Interviewer: The starting design is an antibody Fv against an ArsR family transcriptional regulator from Desulfovibrionales.

Target: MKTKPLKTRIVEVFKNGELLNARAIHEIVMYDYPSENYCCIKTIEDHLKSLKAVGILNEEGSYIDDDGKLVSTYRISEYGLDKLHKAS

Starting design: VH: QVQLVQSGAEVKKPGASVKVSCKASGYSLNGLSIHWVRQAPGQGLEWMGYIHLNVDTIKYAQNFQDRVTMTRDTSISTAYMELSRLRSDDTAVYYCARQDPLLGINGMDYWGQGTTVTVSS VL: DIVMSQSPSSLSASVGDRVTITCKSSQSLYDSSYGKNRLAWYQQKPGKSPKLLIYWASRLHSGVPDRFSGSGSGTDFTLTISSLQPEDFATYYCQQSLSLSTFGQGTKLEIK

Structure prediction before any mutation:
């Protein structure tokens, strides 16, 4: 089974310029990463913040979900696309 | 408003393949996953897999993994399900259904009208 | 694979009755990321596509009458119709989405 590090897979999920939040990413990847300790919403949120901090993702909006939680939405930056191209 | 429009009914012989299309309209494609579900006459719903329209993610149910191929054409917002090596017990209505992960709904909230596939000698 | 078992397979009831349909899973459906169970309920009328009723075990989908409710956790789940209406005669399916997806075999609700 070919399973990439979760952070690497998260960047690839954005490769076509999708606007995504942590919940959507979790739905997309959860079946490839069966460990709940490794692939959980908290870890994905931390990865998204980290990827934003290093300029791979841009935060493009936010909203309040049904549970009253602030949910940030992201899109890959041009820098992130360049890094993704070089890594492939 | 979301609409999923499927291709028309098919009649096939055993051993052939069938490819059903599902065109999504009336909204942005962001975060859209298309599930495929079939229902044999008088039977329950059987999940076959899903494909994301804009992300490189495809998952198949284990019992279909060697015969099903799900593809997409993002330029026309269309998902496809192809089932090969057809047998008579593949006779069913094949549905596509939407899940939008951005909305946080963990169910299929919009369904296509269904495509009847009949496999007979 | 998570096996989903519904009970009863069929049920006859009268308009105005309270109806309960159960769904059991072979494994817990609890998703710790959300503190919720990955269980949905669908209604299907003859010749029609399924319709989502309940998601996250207990959340009512938009446009669904409030006589429908979902409850349960872990492996045991219940769909309740508090006062049965003529349009509620249908087949009901539960669905898990924790490990890929599977449906229960269905419960046919018929007019008595």
């Amino acid at each position: 089974m070919k399973t990439k590090p979760l952070k690497t897979r998260i960047v690839e999920v954005f490769k076509n310029g999708e606007l995504l939040n942590a919940r959507a990413i979790h739905e997309i990847v959860m079946y490839d990463y069966p460990s709940e300790n490794y692939c959980c919403i908290k870890t994905i949120e931390d990865h998204l913040k980290s990827l934003k901090a290093v300029g791979i993702l841009n935060e493009e909006g936010s909203y309040i979900d049904d549970d009253g939680k602030l949910v940030s939405t992201y899109r890959i930056s041009e820098y992130g696309l360049d890094k993704l191209h070089k890594a492939s | 408003q979301v609409q999923l429009v499927q291709s028309g009914a098919e009649v096939k012989k055993p051993g052939a393949s069938v490819k059903v299309s599902c065109k999504a309209s009336g909204y942005s494609l962001n975060g859209l996953s298309i599930h495929w579900v079939r229902q044999a006459p008088g039977q329950g719903l059987e999940w076959m897999g899903y494909i994301h329209l804009n992300v490189d993610t495809i998952k198949y149910a284990q019992n279909f993994q060697d015969r099903v191929t799900m593809t997409r054409d993002t330029s026309i917002s269309t998902a496809y399900m192809e089932l090969s090596r057809l047998r008579s017990d593949d006779t069913a209505v094949y549905y596509c259904a939407r899940q939008d992960p951005l909305l946080g709904i963990n169910g299929m909230d919009y369904w296509g009208q269904g495509t009847t596939v009949t496999v007979s000698s | 694979d998570i096996v989903m078992s519904q009970s009863p397979s069929s049920l006859s009831a009268s308009v105005g009755d309270r109806v309960t349909i159960t769904c059991k899973s072979s494994q817990s459906l609890y998703d710790s990321s959300y503190g919720k169970n990955r269980l949905a309920w669908y209604q299907q009328k003859p010749g029609k596509s399924p319709k989502l009723l309940i998601y996250w075990a207990s959340r009512l989908h938009s446009g669904v009458p409030d006589r429908f409710s979902g409850s349960g956790s872990g492996t045991d789940f219940t769909l309740t119709i508090s006062s049965l209406q003529p349009e509620d005669f249908a087949t009901y399916y539960c669905q898990q989405s924790l490990s890929l997806s599977t449906f229960g075999q269905g419960t046919k609700l018929e007019i008595k």

How does it sit?

Designer: All the structures and binding outcomes here are computed, not measured. HC and LC mark the binder's heavy and light chains, each numbered sequentially.

HC CDR2 lies against target V13 and I28, while HC CDR3 covers target L20, A24 and E27. LC CDR1 meets target H26 and I41, and LC CDR3 reaches target Y31. Salt bridges tie the binder to target K15, E27, D32, D66 and D67.

Interviewer: LC S101 has no steady contact with the target. How does the LC S101->F variant compare with the start in affinity?

Designer: It is predicted to outperform it by a wide margin and becomes the current lead. The phenylalanine rests against target Y31. Burying aromatic surface probably outweighs the loss of backbone hydrogen bonds from HC L102 to target Y63 and from LC L100 to target Y31.

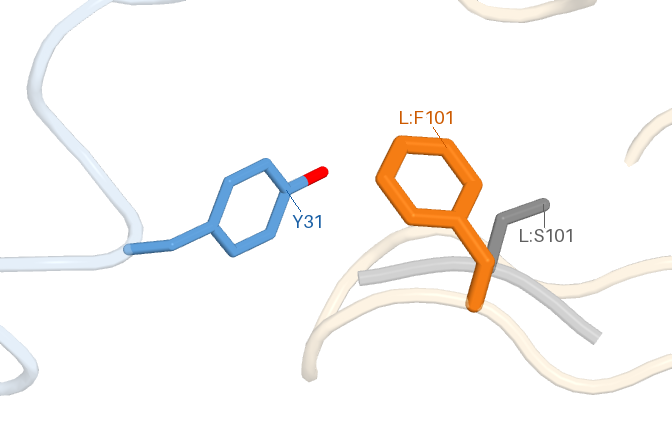
LC S101->F beside target Y31, with the old side chain gray, the new one orange and the target blue. These views use one predicted model apiece and draw its polar contacts as dashes; the description keeps to bonds found in a majority of the models.

Interviewer: HC V55 touches target V13, and HC T57 hydrogen-bonds to target R9. Is binding better after HC V55->I and T57->H, or not?

Designer: Better, yes, in the prediction, so both changes carry forward. The isoleucine touches target V13, E18, L20 and I28. The histidine keeps the bond to target R9, lies against target I28 and bonds to its backbone. HC L102 also regains its bond to target Y63. Fuller coverage of this largely nonpolar patch may explain the gain, though neither change can be credited alone.

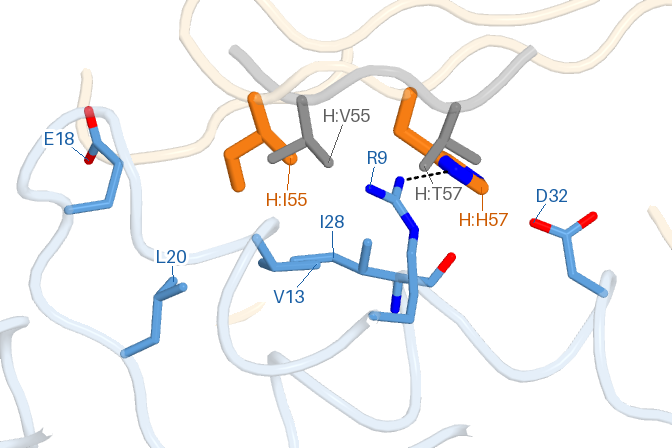
HC V55->I and T57->H among target R9, V13, E18, L20 and I28.

Interviewer: What happens if we go with HC H57->T and LC D31->S, S99->I and F101->S?

Designer: HC H57 engages target R9 and I28, and LC F101 leans on target Y31. LC D31 only grazes target H26 and M30, as LC S99 does target Y31. Predicted binding gets much weaker. The threonine keeps only the bond to target R9, and LC S101 loses target Y31. LC S31 bonds to target E36, and LC I99 stays peripheral. Giving up the phenylalanine is the likeliest cause, given its effect alone.

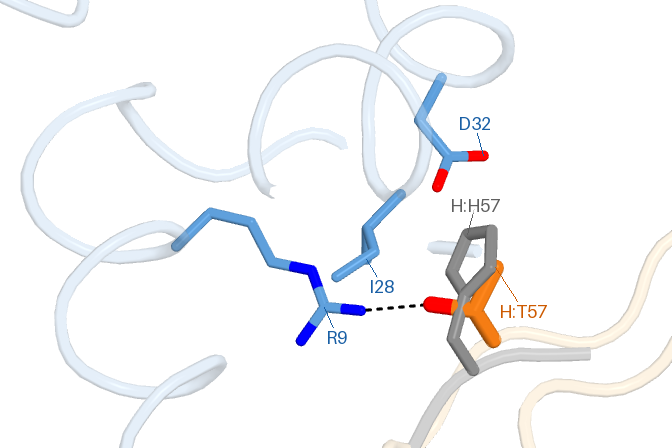
HC H57->T near target R9, I28 and D32.

Interviewer: Do HC N54->G and LC S32->Y, S33->E and S99->N leave affinity intact?

Designer: HC N54 hydrogen-bonds to target N16 and E18, LC S32 to target E36, and LC S33 to the backbone of target I41, which it also rests against. LC S99 skims target Y31. And no, predicted affinity drops sharply. The glycine loses target E18, the tyrosine finds no steady partner, and the glutamate keeps only the backbone bond. The asparagine still just skims target Y31. Larger side chains may fit poorly in LC CDR1, but the changes cannot be separated.

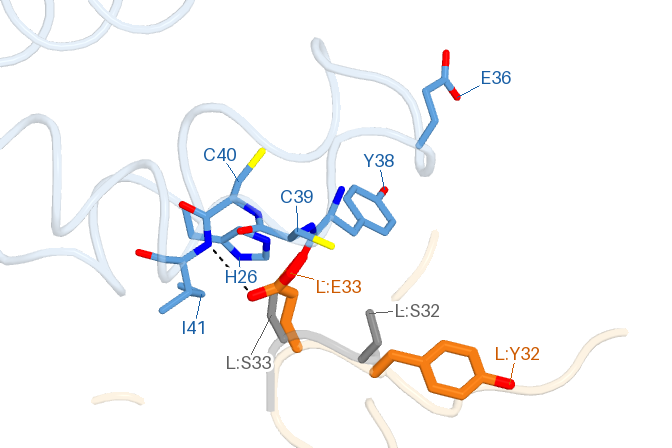
LC S32->Y and S33->E near target H26, E36 and I41.

Interviewer: LC Y34 sits against target R23, H26 and I41 and hydrogen-bonds to that histidine. LC S97 has a backbone bond to target Y31. Which direction does binding move with LC Y34->F and S97->E?

Designer: Steeply downward, as modelled. Phenylalanine keeps the packing but has no hydroxyl for target H26. The glutamate keeps the backbone bond. Elsewhere, HC Q99 loses its bond to target E27, while LC Y55 gains one to target D66. The missing hydroxyl or the extra negative charge facing an acid-rich surface could be responsible.

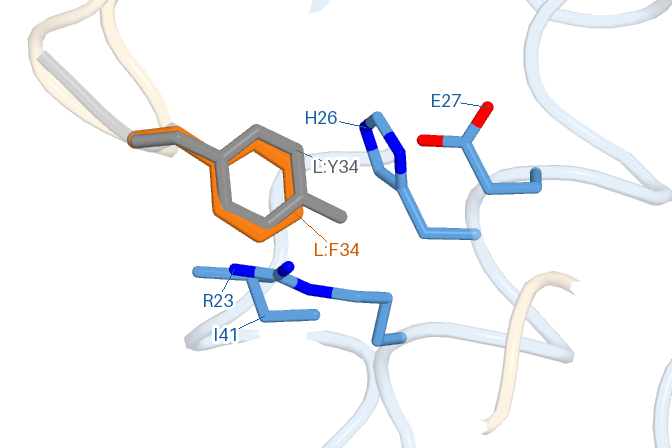
LC Y34->F among target R23, H26, E27 and I41.

Interviewer: How does the variant with HC L102->R and LC S32->R, S33->R and K36->H compare with the current lead?

Designer: HC L102 contacts target L20, A24 and Y63, the serines bond to target E36 and I41, and LC K36 pairs with target D67. The variant falls short in predicted affinity. LC R32 forms a salt bridge with target E36, and LC R33 spreads across target H26, M30 and the loop around C40. But HC R102 retains only target L20, LC H36 trades the salt bridge for a hydrogen bond, and HC I55 slips off target E18 and I28. The new contacts apparently do not repay those losses.

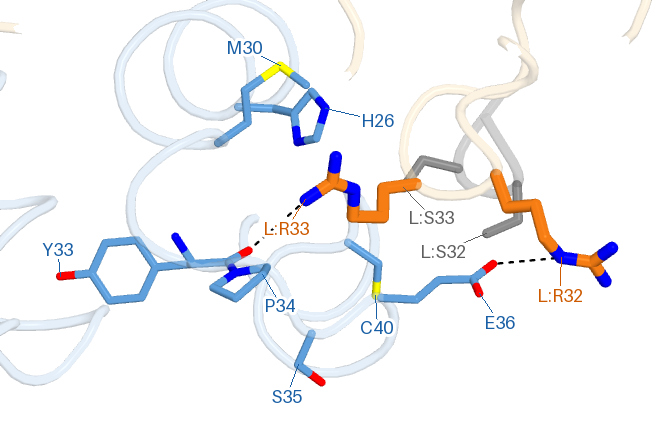
LC S32->R and S33->R near target H26, M30, E36 and C40.

Interviewer: LC S33 holds target I41, while LC R38 forms a salt bridge with target E27 and touches target M30. Is binding better after LC S33->I and R38->V?

Designer: No, it is predicted to be far worse. The complex has no reliable modelled arrangement, so I cannot describe new contacts. Removing both the salt bridge and the serine hydroxyl is a plausible cause.

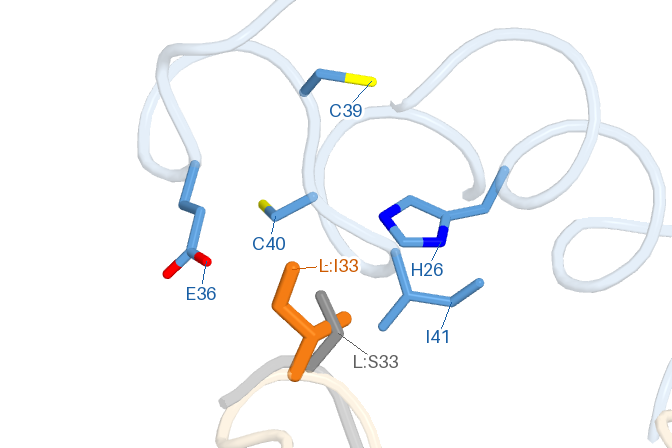
LC S33->I near target H26, E36, C40 and I41.

Interviewer: What happens to binding with HC L53->M, N54->G, I55->V and H57->V?

Designer: HC L53 has no steady partner, and HC N54 bonds to target N16 and E18. HC I55 covers the patch around target V13, and HC H57 engages target R9 and I28. Predicted binding improves, making this the current lead.

The methionine also lacks a steady partner, and the glycine keeps the backbone bond to target N16. HC V55 reaches everything the isoleucine did, while HC V57 keeps target I28 but sheds the hydrogen bonds. New bonds join HC D56 to target N16 and HC L102 to target N21. Smaller side chains may let the loop settle better, but the credit belongs to the set.

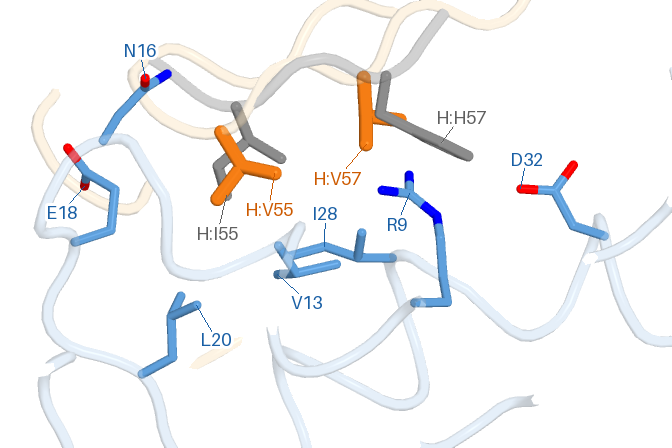
HC I55->V and H57->V among target R9, V13, E18, L20 and I28.

Interviewer: HC G54 has that backbone bond to target N16, and LC L98 brushes target M30, Y31 and E36. Do HC G54->L and LC L98->Y leave affinity intact?

Designer: No, computed affinity drops. The leucine keeps the bond and touches target E18, and the tyrosine bonds to target E36. However, HC V55 loses target E18 and L20, and HC D56 no longer packs against target K15. Bulk at HC position 54 may displace its neighbours, though the tyrosine could contribute too.

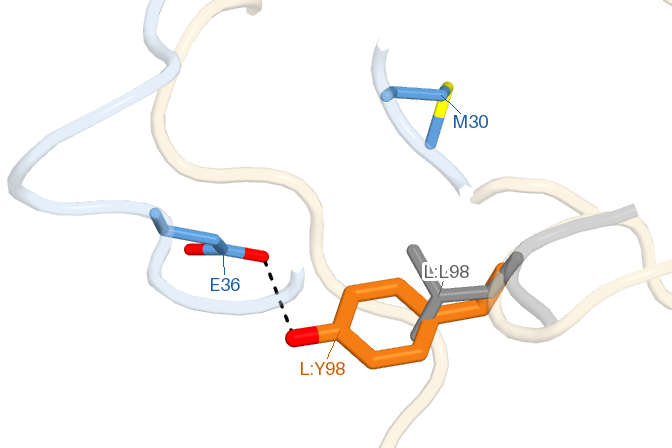
LC L98->Y beside target M30 and E36.

Interviewer: HC D56 pairs with target K15 and bonds to target N16, and LC F101 rests on target Y31. Which way does binding move with HC D56->R and LC F101->R?

Designer: Downward, in the prediction. HC R56 has no stable contact, as might be expected of a positive charge facing lysine. LC R101 gives up target Y31 for a salt bridge with target E27, which seems too little compensation.

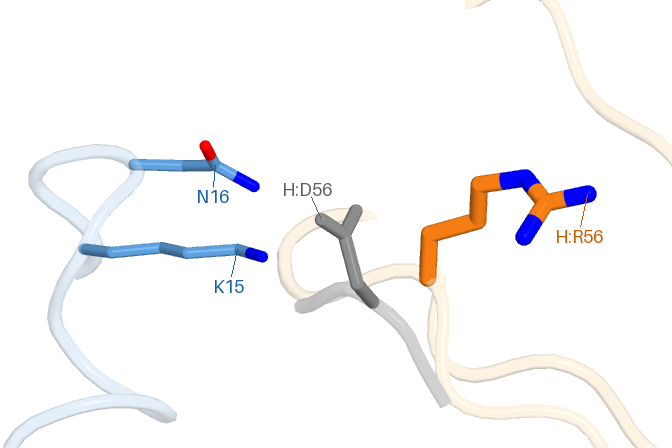
HC D56->R beside target K15 and N16.

Interviewer: HC V55 touches target V13, E18, L20 and I28, and HC V57 also touches that isoleucine. How does the HC V55->Y and V57->W variant compare with the current lead?

Designer: It falls far short in predicted affinity. The tyrosine contacts target R9, E12 and V13, and the tryptophan target R9 and D32. Both form hydrogen bonds, yet both leave target I28, and HC D56 loses its bond to target N16. The rings are probably too large for the space the valines occupy.

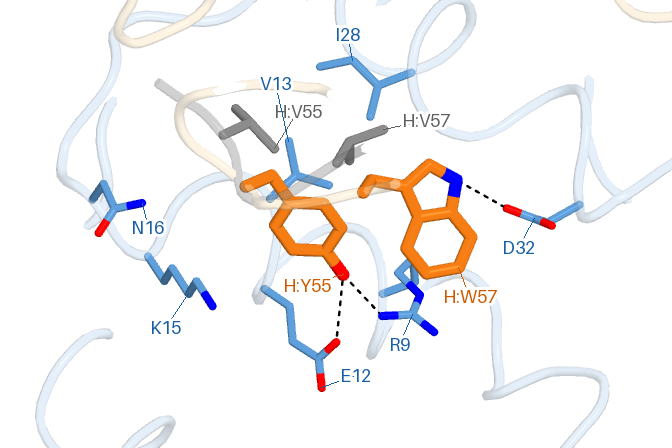
HC V55->Y and V57->W among target R9, E12, V13, I28 and D32.

Interviewer: Is binding better after HC G31->D and LC S33->I, L98->I and L100->D, or not?

Designer: HC G31 grazes target E18, and LC L98 grazes target M30, Y31 and E36. LC S33 holds target I41, and LC L100 lies against target Y31. Predicted binding is far worse, and no trustworthy placement emerges, so contacts cannot explain it. Chemically, one aspartate could repel target E18 and the other would remove nonpolar cover from target Y31. Both variants with LC S33->I lack a reliable placement, but neither isolates it.

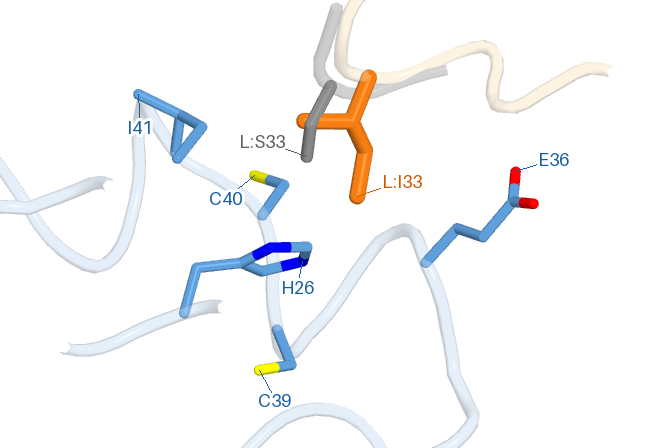
LC S33->I near target H26, E36, C40 and I41.

Interviewer: LC R38 pairs with target E27 and lies along target M30. What happens if we go with LC R38->G alone?

Designer: Modelled binding gets much weaker. Glycine reaches neither residue, and HC Q99 also loses its hold on target E27. This change isolates the arginine, which probably both supplies a complementary charge and helps organize the contacts around that glutamate.

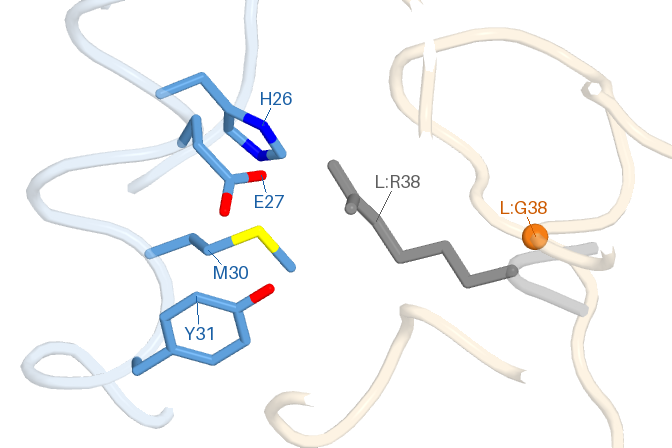
LC R38->G near target H26, E27, M30 and Y31.

Interviewer: LC L98 makes only glancing contact with target M30, Y31 and E36. Does LC L98->W leave affinity intact?

Designer: Yes, predicted affinity is about the same, and the current lead keeps its leucine. Tryptophan settles against target M30 and E36, while HC Q99 loses its packing against target E27. The position seems to have room for a ring without profiting from it.

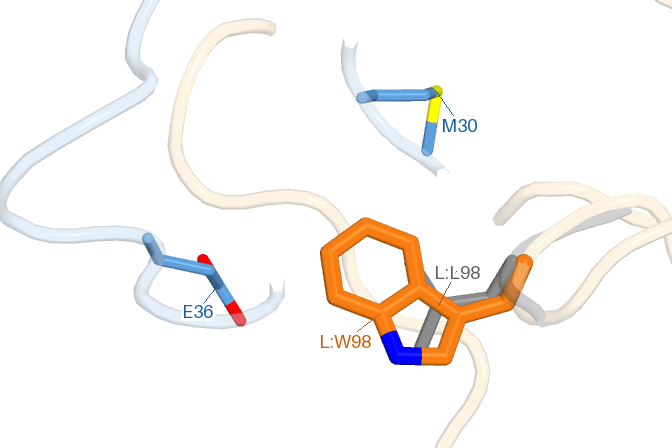
LC L98->W beside target M30 and E36.

Interviewer: LC S32 hydrogen-bonds to target E36. Which direction does binding move with LC S32->T?

Designer: It stays roughly flat in the prediction, so the serine remains. Threonine makes the same bond, which likely explains the tie, although HC Q99 again loses packing against target E27.

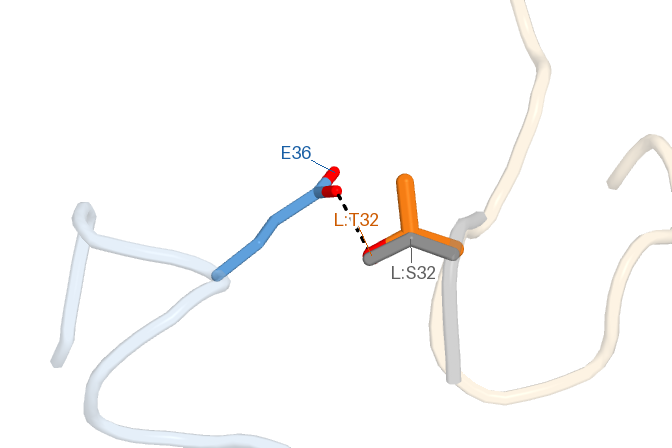
LC S32->T beside target E36.

Interviewer: Which design ranks best overall?

Designer: The one carrying HC L53->M, N54->G and T57->V with LC S101->F, relative to the start. Its modelled interface is confident, and it is predicted to bind far better than the starting design.

Its sequence: VH: QVQLVQSGAEVKKPGASVKVSCKASGYSLNGLSIHWVRQAPGQGLEWMGYIHMGVDVIKYAQNFQDRVTMTRDTSISTAYMELSRLRSDDTAVYYCARQDPLLGINGMDYWGQGTTVTVSS VL: DIVMSQSPSSLSASVGDRVTITCKSSQSLYDSSYGKNRLAWYQQKPGKSPKLLIYWASRLHSGVPDRFSGSGSGTDFTLTISSLQPEDFATYYCQQSLSLFTFGQGTKLEIK

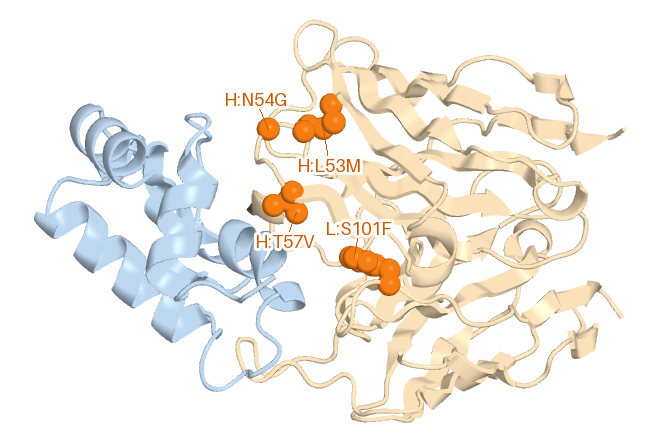
The whole final complex, with the target pale blue, the binder pale orange and side chains that differ from the start as orange spheres.

Interviewer: What does this target want from a binder?

Designer: The predictions most clearly favor phenylalanine at LC 101 against target Y31 and arginine at LC 38 against target E27, each supported by a single change.

From combined changes, they favor a compact HC CDR2: glycine at 54, modest nonpolar side chains at 55 and 57 over target V13, L20 and I28, and aspartate at 56 facing target K15. They also lean toward keeping leucines at HC 102 and LC 100, tyrosine at LC 34 for target H26, lysine at LC 36 for target D67, and small hydroxyl side chains at LC 32 and 33 for target E36 and I41. LC 98 tolerates leucine or tryptophan.

They argue against paired large rings at HC 55 and 57, reversing the charge opposite target K15, and adding bulk that wins new contacts by displacing existing nonpolar packing.